# Tuning a nanobody against MoaE

MoaE is a bacterial protein involved in making the molybdenum cofactor. The site considered here spans a helical face around target Leu53 and Glu57, a stretch from Lys113 to Trp119 that passes from helix to strand, and a strand and loop from Trp131 to Gln137.

All structures and binding effects below come from calculation, and none has been measured.

Target sequence: MFSLSSTAIDREALRARVISPAAGGFVSFEGWVRENNEGKEVSALEYEAYAELAVAEGKKIVAEAERFGIIEAECVHRTGALAIGDLAVMVVVSSAHRKAAFEACEYIINEIKSRVPIWKRETYTDGETTWVNCSHQHATGTKS

Starting nanobody: EVQLVESGGGLVQAGGSLRLSCVASGITISNHRLAWYRQPPGNERDWVATIGIGEPRYADSVKGRFTVSRDNAKNTLYLQMNSLEPEDTATYYCWDFDRPIWGQGTLVTVSS

In silico complex, binder last:
């Protein structure tokens, strides 16, 4: 299951959705809003989505993760206004054994960042607005 | 004004090839994540391919047949489509994740 939420993600509720007597492993990923390190103060921080396409692609990604031999996987991504430290996206995976859960969780988050039209908009205290994609921070491979 | 303009669509026989272009104006796309989507007649848009800073990614249905690339000097995104099949018939759109805008689309029709 993949969904968008305009309200805070309930970590315990999402975790509970993948509990199973057959599951020996659980893996989750949490994406948090982090402080911008470009020297400008941020006055507003918002996730936006092309909702129908985002949900359709997200559902395909979660279904594809079944190729790893998992029991259940779900993902919820926030939309709307967020503050630094807020939970922006959560992936939960259960499986019989840990390897499948780790692989599926990584697959899901990587594919979401590559395929799903969700983006972060930052507004600075001087009124300027920039569009920021969640994956940009890890794309520069040569920095360390 | 910021625009993405697709071109290169047309009618082609199954097994043929086409190269689509998406030219950006009003922005520089050299460090952007860019994607191709397609909308078959009467259906919703489907993801086709994404190119970013890392390796390109492709939908399972087009792997091995389509190649996405970019020419930063021409500010242009490309989609090379080989071994075309009738199910590839669609309007093809480019999308910029880092400046969330769509192009107008270019129609590809693959006949038997």
């Amino acid at each position: 299951m993949f969904s968008l939420s305009s309200t805070a993600i309930d970590r315990e509720a999402l975790r509970a959705r993948v509990i199973s007597p057959a599951a020996g492993g659980f893996v989750s990923f949490e994406g948090w809003v982090r402080e911008n390190n470009e020297g400008k103060e941020v006055s507003a921080l918002e996730y936006e989505a092309y909702a129908e396409l985002a949900v359709a692609e997200g559902k395909k990604i979660v279904a594809e993760a079944e190729r790893f031999g998992i029991i259940e996987a779900e993902c919820v991504h926030r939309t709307g206004a967020l503050a630094i430290g807020d939970l922006a996206v959560m992936v939960v995976v259960s499986s019989a054994h840990r390897k499948a859960a780790f692989e599926a969780c990584e697959y899901i988050i990587n594919e979401i960042k590559s395929r799903v039209p969700i983006w972060k908009r930052e507004t600075y205290t001087d009124g300027e607005t920039t569009w920021v994609n969640c994956s940009h921070q890890h794309a520069t491979g040569t920095k360390s | 004004e910021v625009q993405l303009v697709e071109s290169g669509g047309g009618l082609v026989q199954a097994g043929g090839s086409l190269r689509l272009s998406c030219v950006a104006s009003g922005i520089t796309i050299s460090n952007h994540r860019l994607a191709w989507y397609r909308q078959p007649p009467g259906n919703e848009r489907d993801w086709v391919a994404t190119i970013g800073i890392g390796e390109p990614r492709y939908a399972d249905s087009v792997k091995g047949r389509f190649t996405v690339s970019r020419d930063n000097a021409k500010n242009t995104l490309y989609l090379q489509m080989n071994s075309l099949e009738p199910e590839d018939t669609a309007t093809y759109y480019c999308w910029d994740f880092d400046r969330p805008i769509w192009g107008q689309g270019t129609l590809v029709t693959v006949s038997s």

Residues are numbered sequentially along each chain, without an antibody numbering scheme. Every substitution is in the nanobody, and each mutant is compared with the incumbent, the best design so far.

## Arg57→Asn, Trp95→Val, Arg99→Leu and Pro100→Val

What follows from one CDR2 substitution and three in CDR3?

Prediction: The mutant is strongly disfavored by the calculation, which finds no reliable binding pose. In the incumbent, Arg57 pairs with target Glu111, Trp95 rests on target Pro117 and Trp119, and Pro100 also meets that tryptophan. Lost nonpolar contact may contribute, but no substitution is isolated.

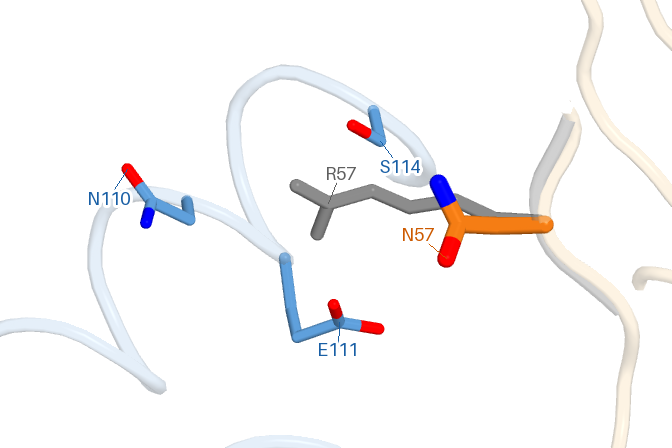
Arg57→Asn laid onto the earlier pose, with the old side chain gray, the new one orange, and target Asn110, Glu111 and Ser114 blue. These views use one predicted model apiece and draw its polar contacts as dashes; the text goes by what most predictions agree on, which may be fewer bonds.

## Thr28→Asp, Arg57→Ser, Phe97→Trp and Asp98→Gly

What if all three CDRs change together?

Prediction: These substitutions are predicted to stabilize the complex, and the mutant becomes the incumbent. Where Phe97 lies against target Arg115 and Pro117, Trp97 contacts target Ser114 and Pro117 and hydrogen-bonds to the backbone of Val116 and Ile118. Tryptophan's larger ring and NH donor plausibly suit this exposed backbone, though the credit may be shared.

Ser57 gives up the salt bridge to target Glu111, Gly98 stays peripheral, and position 28 remains out of contact. Nanobody Asn31 and Arg33 gain contacts with target Asn133 and Cys134, respectively.

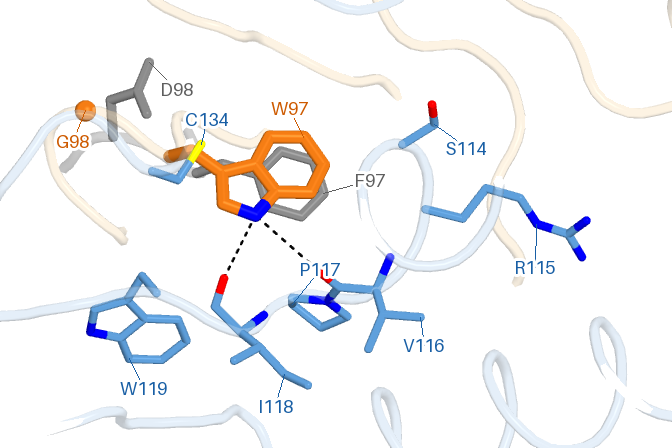
Phe97→Trp and Asp98→Gly beside target Ser114 through Trp119.

## His32→Tyr and Trp97→Ile

How does a CDR1 tyrosine fare alongside an aliphatic residue in CDR3?

Prediction: The pair is far inferior by the score, and its placement is uncertain. His32 only grazes target Asn133, so removing the well-connected Trp97 is the likelier cause.

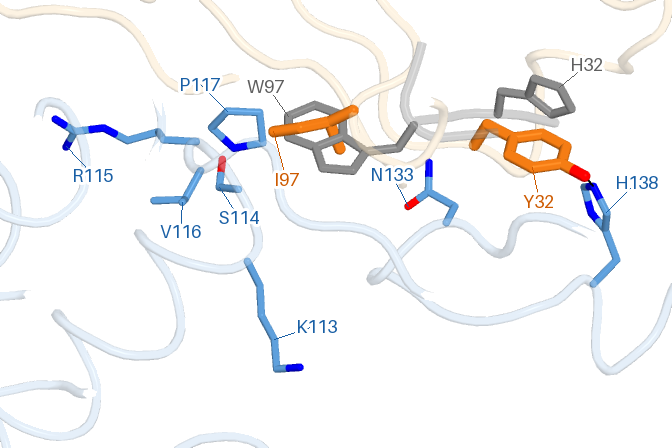
Trp97→Ile and His32→Tyr with target Lys113 through Pro117 and Asn133.

## His32→Met

What does methionine alone do at this CDR1 position?

Prediction: It is disfavored by the calculation. Met32 loses histidine's faint contact with target Asn133, and its neighbors lose their holds on target Asn133 and Cys134, suggesting that CDR1 sits differently. The salt bridge from nanobody Asp60 to target Arg67 also disappears.

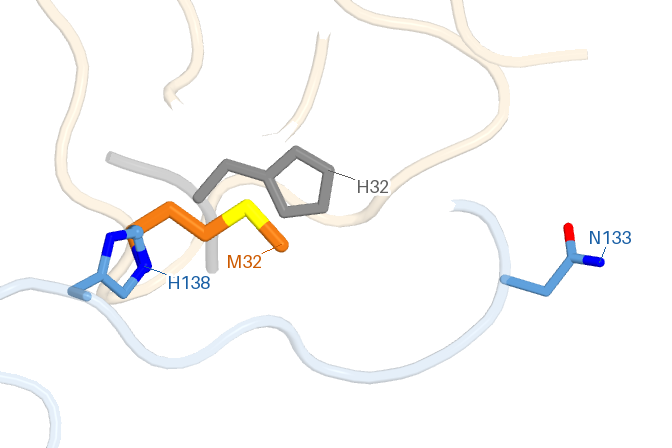
His32→Met near target Asn133 and His138.

## His32→Asp, Glu55→Ser, Trp97→Phe and Gly98→Asp

What happens when two CDR3 positions revert while CDR1 and CDR2 also change?

Prediction: The combination is predicted to destabilize the complex greatly. Phe97 still lies against target Ser114, Arg115 and Pro117, but lacks tryptophan's hydrogen bonds, which may explain part of the loss. The pose moves, and the other new residues find no lasting partner.

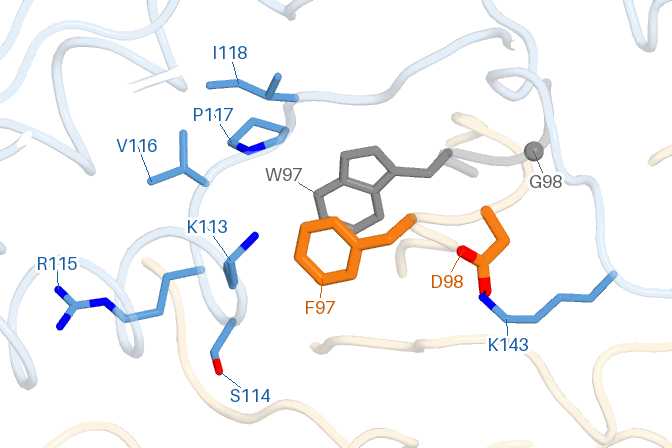
Trp97→Phe and Gly98→Asp with target Lys113 through Ile118.

## Thr50→Ile, Ile53→Val, Arg99→Gly and Pro100→Ile

How does the interface respond to two substitutions each in CDR2 and CDR3?

Prediction: The calculation strongly disfavors this mutant and yields no dependable pose. Isoleucine lacks the hydroxyl with which Thr50 can bond to the backbone of target Ser114. The other replaced residues also have target partners (Ile53 with Ala139, Arg99 with Trp131, Pro100 with Trp119 and Trp131), so the cause is unresolved.

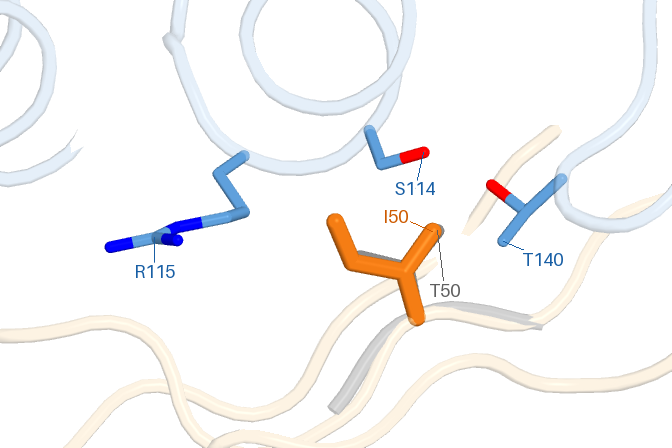
Thr50→Ile laid onto the earlier pose, near target Ser114 and Arg115.

## Trp97→Gln

What if a flexible amide replaces this CDR3 ring?

Prediction: Glutamine is far inferior by the score. The bonds to target Val116 and Ile118 vanish, and in an altered pose Gln97 bonds through its backbone to target Trp119 and touches Asn133. This single substitution suggests that hydrogen-bonding ability is insufficient without the broad, rigid ring.

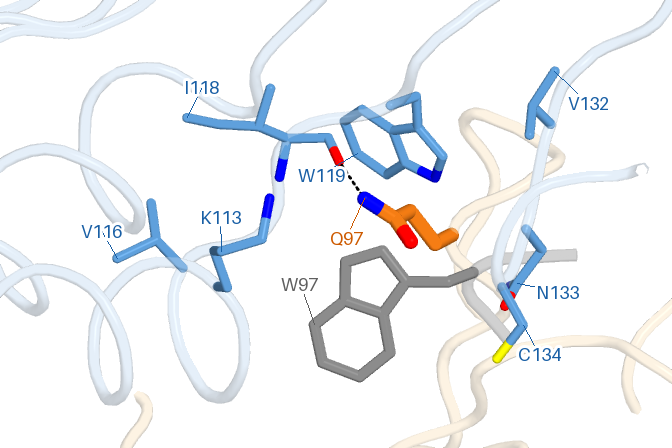
Trp97→Gln among target Val116, Ile118, Trp119 and Asn133.

## Arg33→Lys

Does the form of this positive charge in CDR1 matter?

Prediction: Lysine is favored by the calculation and joins the incumbent. It keeps the hydrogen bond to the backbone of target Lys113 while shedding arginine's contacts with target Cys134 and Ser135. A slimmer side chain may fit more easily, but the contacts alone do not explain the gain.

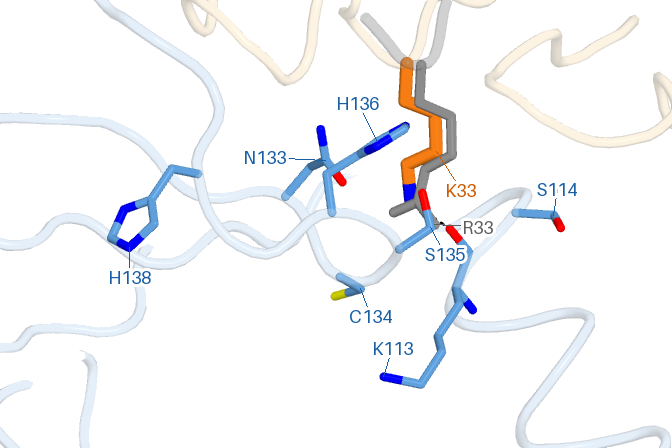
Arg33→Lys with target Lys113, Cys134 and Ser135.

## His32→Met and Arg99→His

How does the CDR1 methionine behave with Lys33 present and a CDR3 substitution added?

Prediction: This mutant is superior by the score, and both substitutions carry forward. Met32 now settles against target Asn133, while His99 gives up arginine's contact with target Trp131. Nanobody Asp96 gains a hydrogen bond to target Asn133, and Trp97 reaches target Trp119. Given its earlier result, methionine's value seems to depend on Lys33, His99 or both, unless His99 itself supplies the gain.

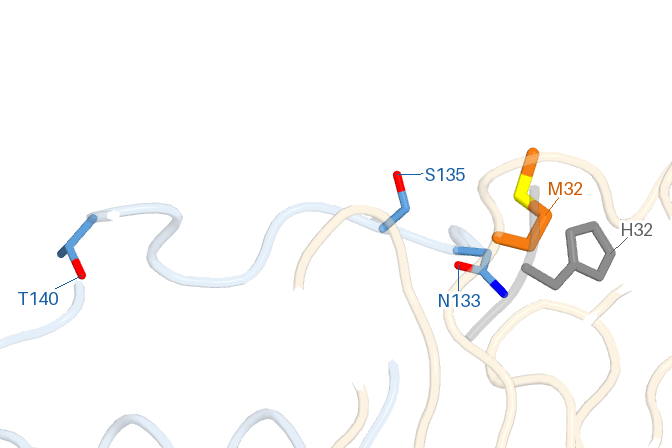
His32→Met beside target Asn133 and Ser135.

## Met32→Asp, Lys33→Tyr, Ser57→Arg and Gly98→Asp

What comes of redistributing charge across the CDRs?

Prediction: The change is predicted to destabilize the complex. Arg57 regains its salt bridge to target Glu111, and Tyr33 and Asp98 meet target His136. However, the nanobody shifts, and CDR1 loses its bonds to target Lys113, Asn133 and Ser135. The new contacts apparently do not compensate.

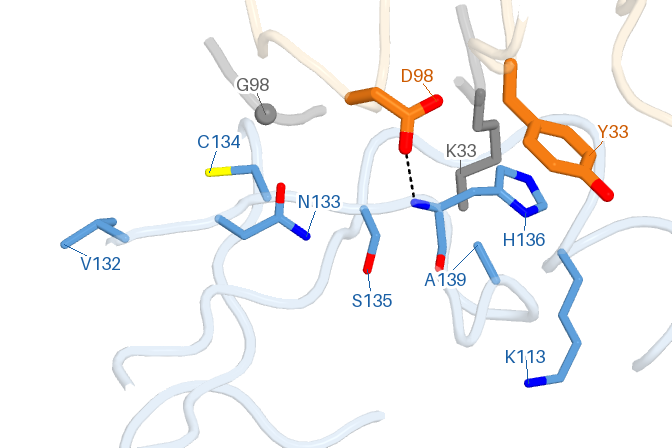
Lys33→Tyr and Gly98→Asp with target Lys113, Asn133 and His136.

## Asn31→His, Glu55→Leu, Ser57→Gly and Pro100→Gly

What do four CDR substitutions, including two glycines, bring?

Prediction: They are heavily disfavored by the calculation. Pro100 nestles against target Trp119 and Trp131, whereas Gly100 only skims the surface and may loosen CDR3. His31 also loses the backbone bond to target Ser135. Either loss could matter, while positions 55 and 57 have little contact to lose.

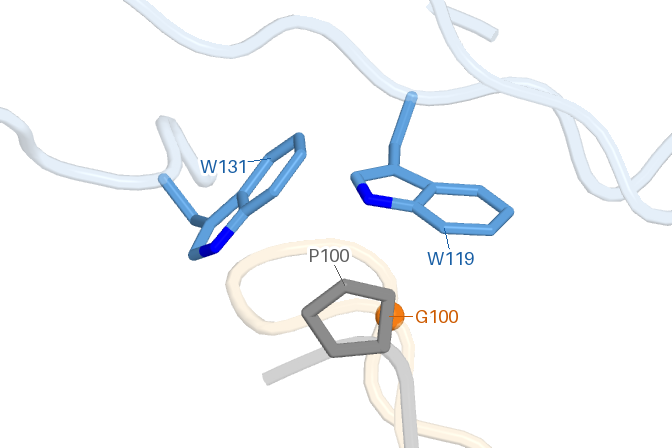
Pro100→Gly beside target Trp119 and Trp131.

## Thr50→Trp and Ile53→Tyr

What is the effect of two aromatic residues in CDR2?

Prediction: The result is far inferior by the score, with no trustworthy pose. Thr50 already fits against target Ser114, and Ile53 against target Ser135, so larger rings may crowd the interface.

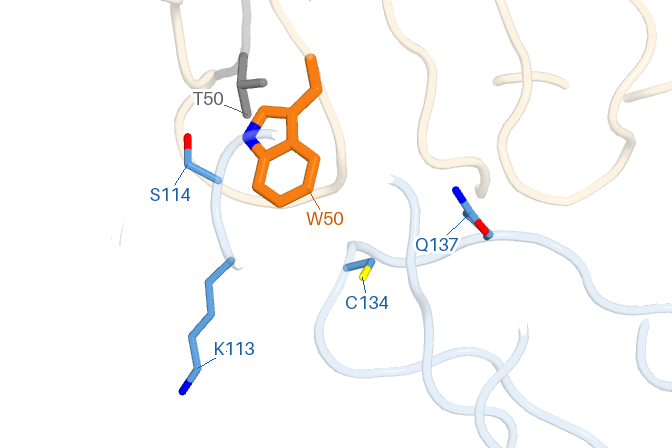
Thr50→Trp with target Lys113, Ser114, Cys134 and Gln137.

## Asp96→Gly and Gly98→Ala

What if the CDR3 glycine moves two places?

Prediction: The calculation shows essentially no preference, so the incumbent stays. Gly96 loses the hydrogen bond to target Asn133, CDR1 loses contacts, and Ala98 remains peripheral. New contacts from nanobody Trp95 and Pro100 to target Tyr50 may offset the losses.

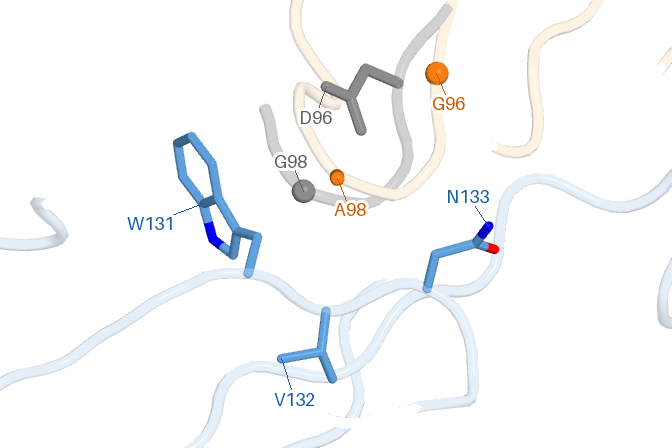
Gly98→Ala and Asp96→Gly near target Trp131, Val132 and Asn133.

## Asp96→Glu

Does one extra methylene in CDR3 make a difference?

Prediction: Glutamate is predicted to destabilize the complex. It still bonds to target Asn133, and Trp97 gains contact there, but Trp97 leaves target Trp119, while nanobody Asn31 and Ile53 lose target Ser135. Accommodating the longer side chain may displace these residues.

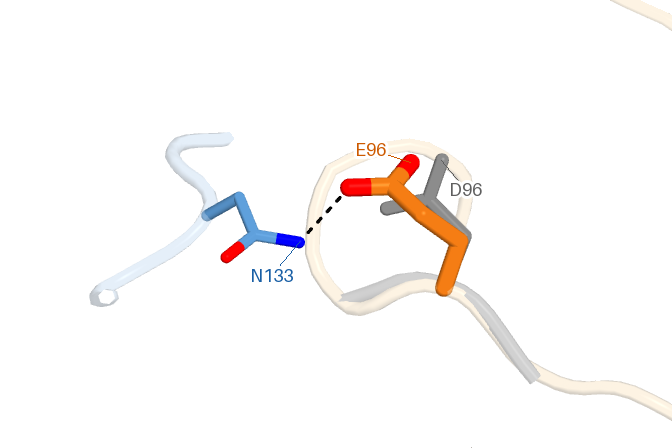
Asp96→Glu beside target Asn133.

## Gly52→Asn, Glu55→Phe, Ser57→Leu and Asp96→Ser

How does a bulkier CDR2 combine with a CDR3 serine?

Prediction: This mutant is strongly disfavored by the calculation. The new CDR2 residues, like the old, merely brush the target. Ser96 loses the bond to target Asn133, and nanobody Ile53 and Trp97 lose target Ser135 and Trp119, respectively. These losses may contribute, though they do not clearly account for so large a drop.

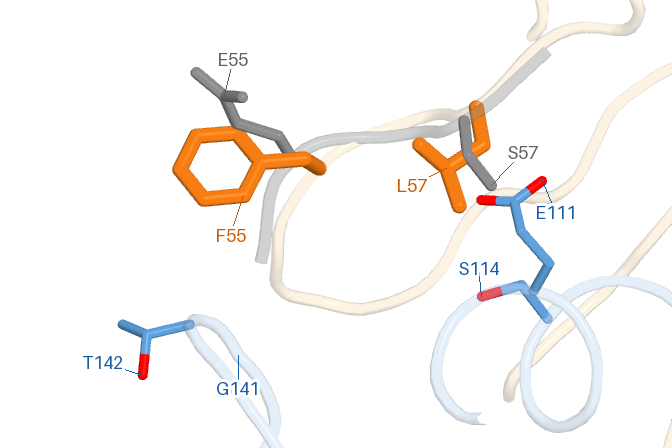
Ser57→Leu and Glu55→Phe with target Glu111, Ser114 and Thr142.

## The final design

The best design carries Thr28→Asp, His32→Met, Arg33→Lys, Arg57→Ser, Phe97→Trp, Asp98→Gly and Arg99→His. It is far superior to the starting nanobody by the score, and its interface is predicted with confidence.

Final nanobody: EVQLVESGGGLVQAGGSLRLSCVASGIDISNMKLAWYRQPPGNERDWVATIGIGEPSYADSVKGRFTVSRDNAKNTLYLQMNSLEPEDTATYYCWDWGHPIWGQGTLVTVSS

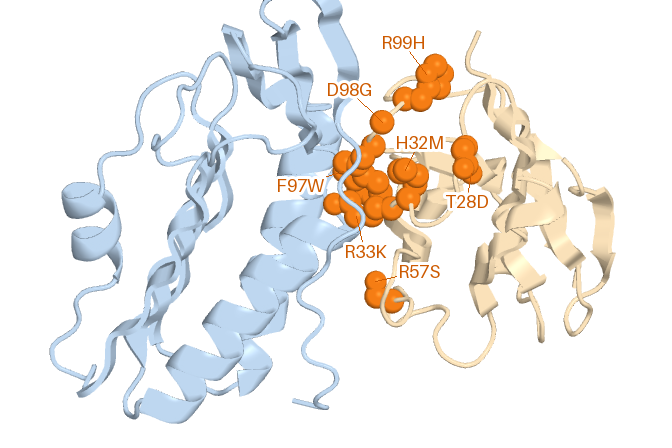
The final complex, with the target pale blue, the nanobody pale orange, and side chains that differ from the start as orange spheres.

## What MoaE wants from a binder

The predictions favor tryptophan at nanobody position 97, combining a broad ring with hydrogen bonds to the target backbone at Val116 and Ile118. They prefer lysine to arginine at 33, facing the backbone of target Lys113. In that setting, Met32 and Asp96 engage target Asn133, although Asp96 is dispensable in one paired substitution.

Nanobody Trp95 and Pro100 cover the nonpolar patch of target Pro117, Trp119 and Trp131, while small, polar Thr50 meets target Ser114. Keeping them appears favorable, on evidence from combined substitutions only. The framework, never varied, completes the modelled interface: Tyr37, Arg45 and Trp102 surround target Leu53, Trp47 meets target Glu57 and Arg115, and Asp46 pairs with target Lys60.

The calculations discourage smaller residues at nanobody position 97, glutamate at 96, and paired aromatics at 50 and 53. Added salt bridges are no guarantee either, since those to target Glu111 and Arg67 appear in disfavored mutants and are absent from the final design.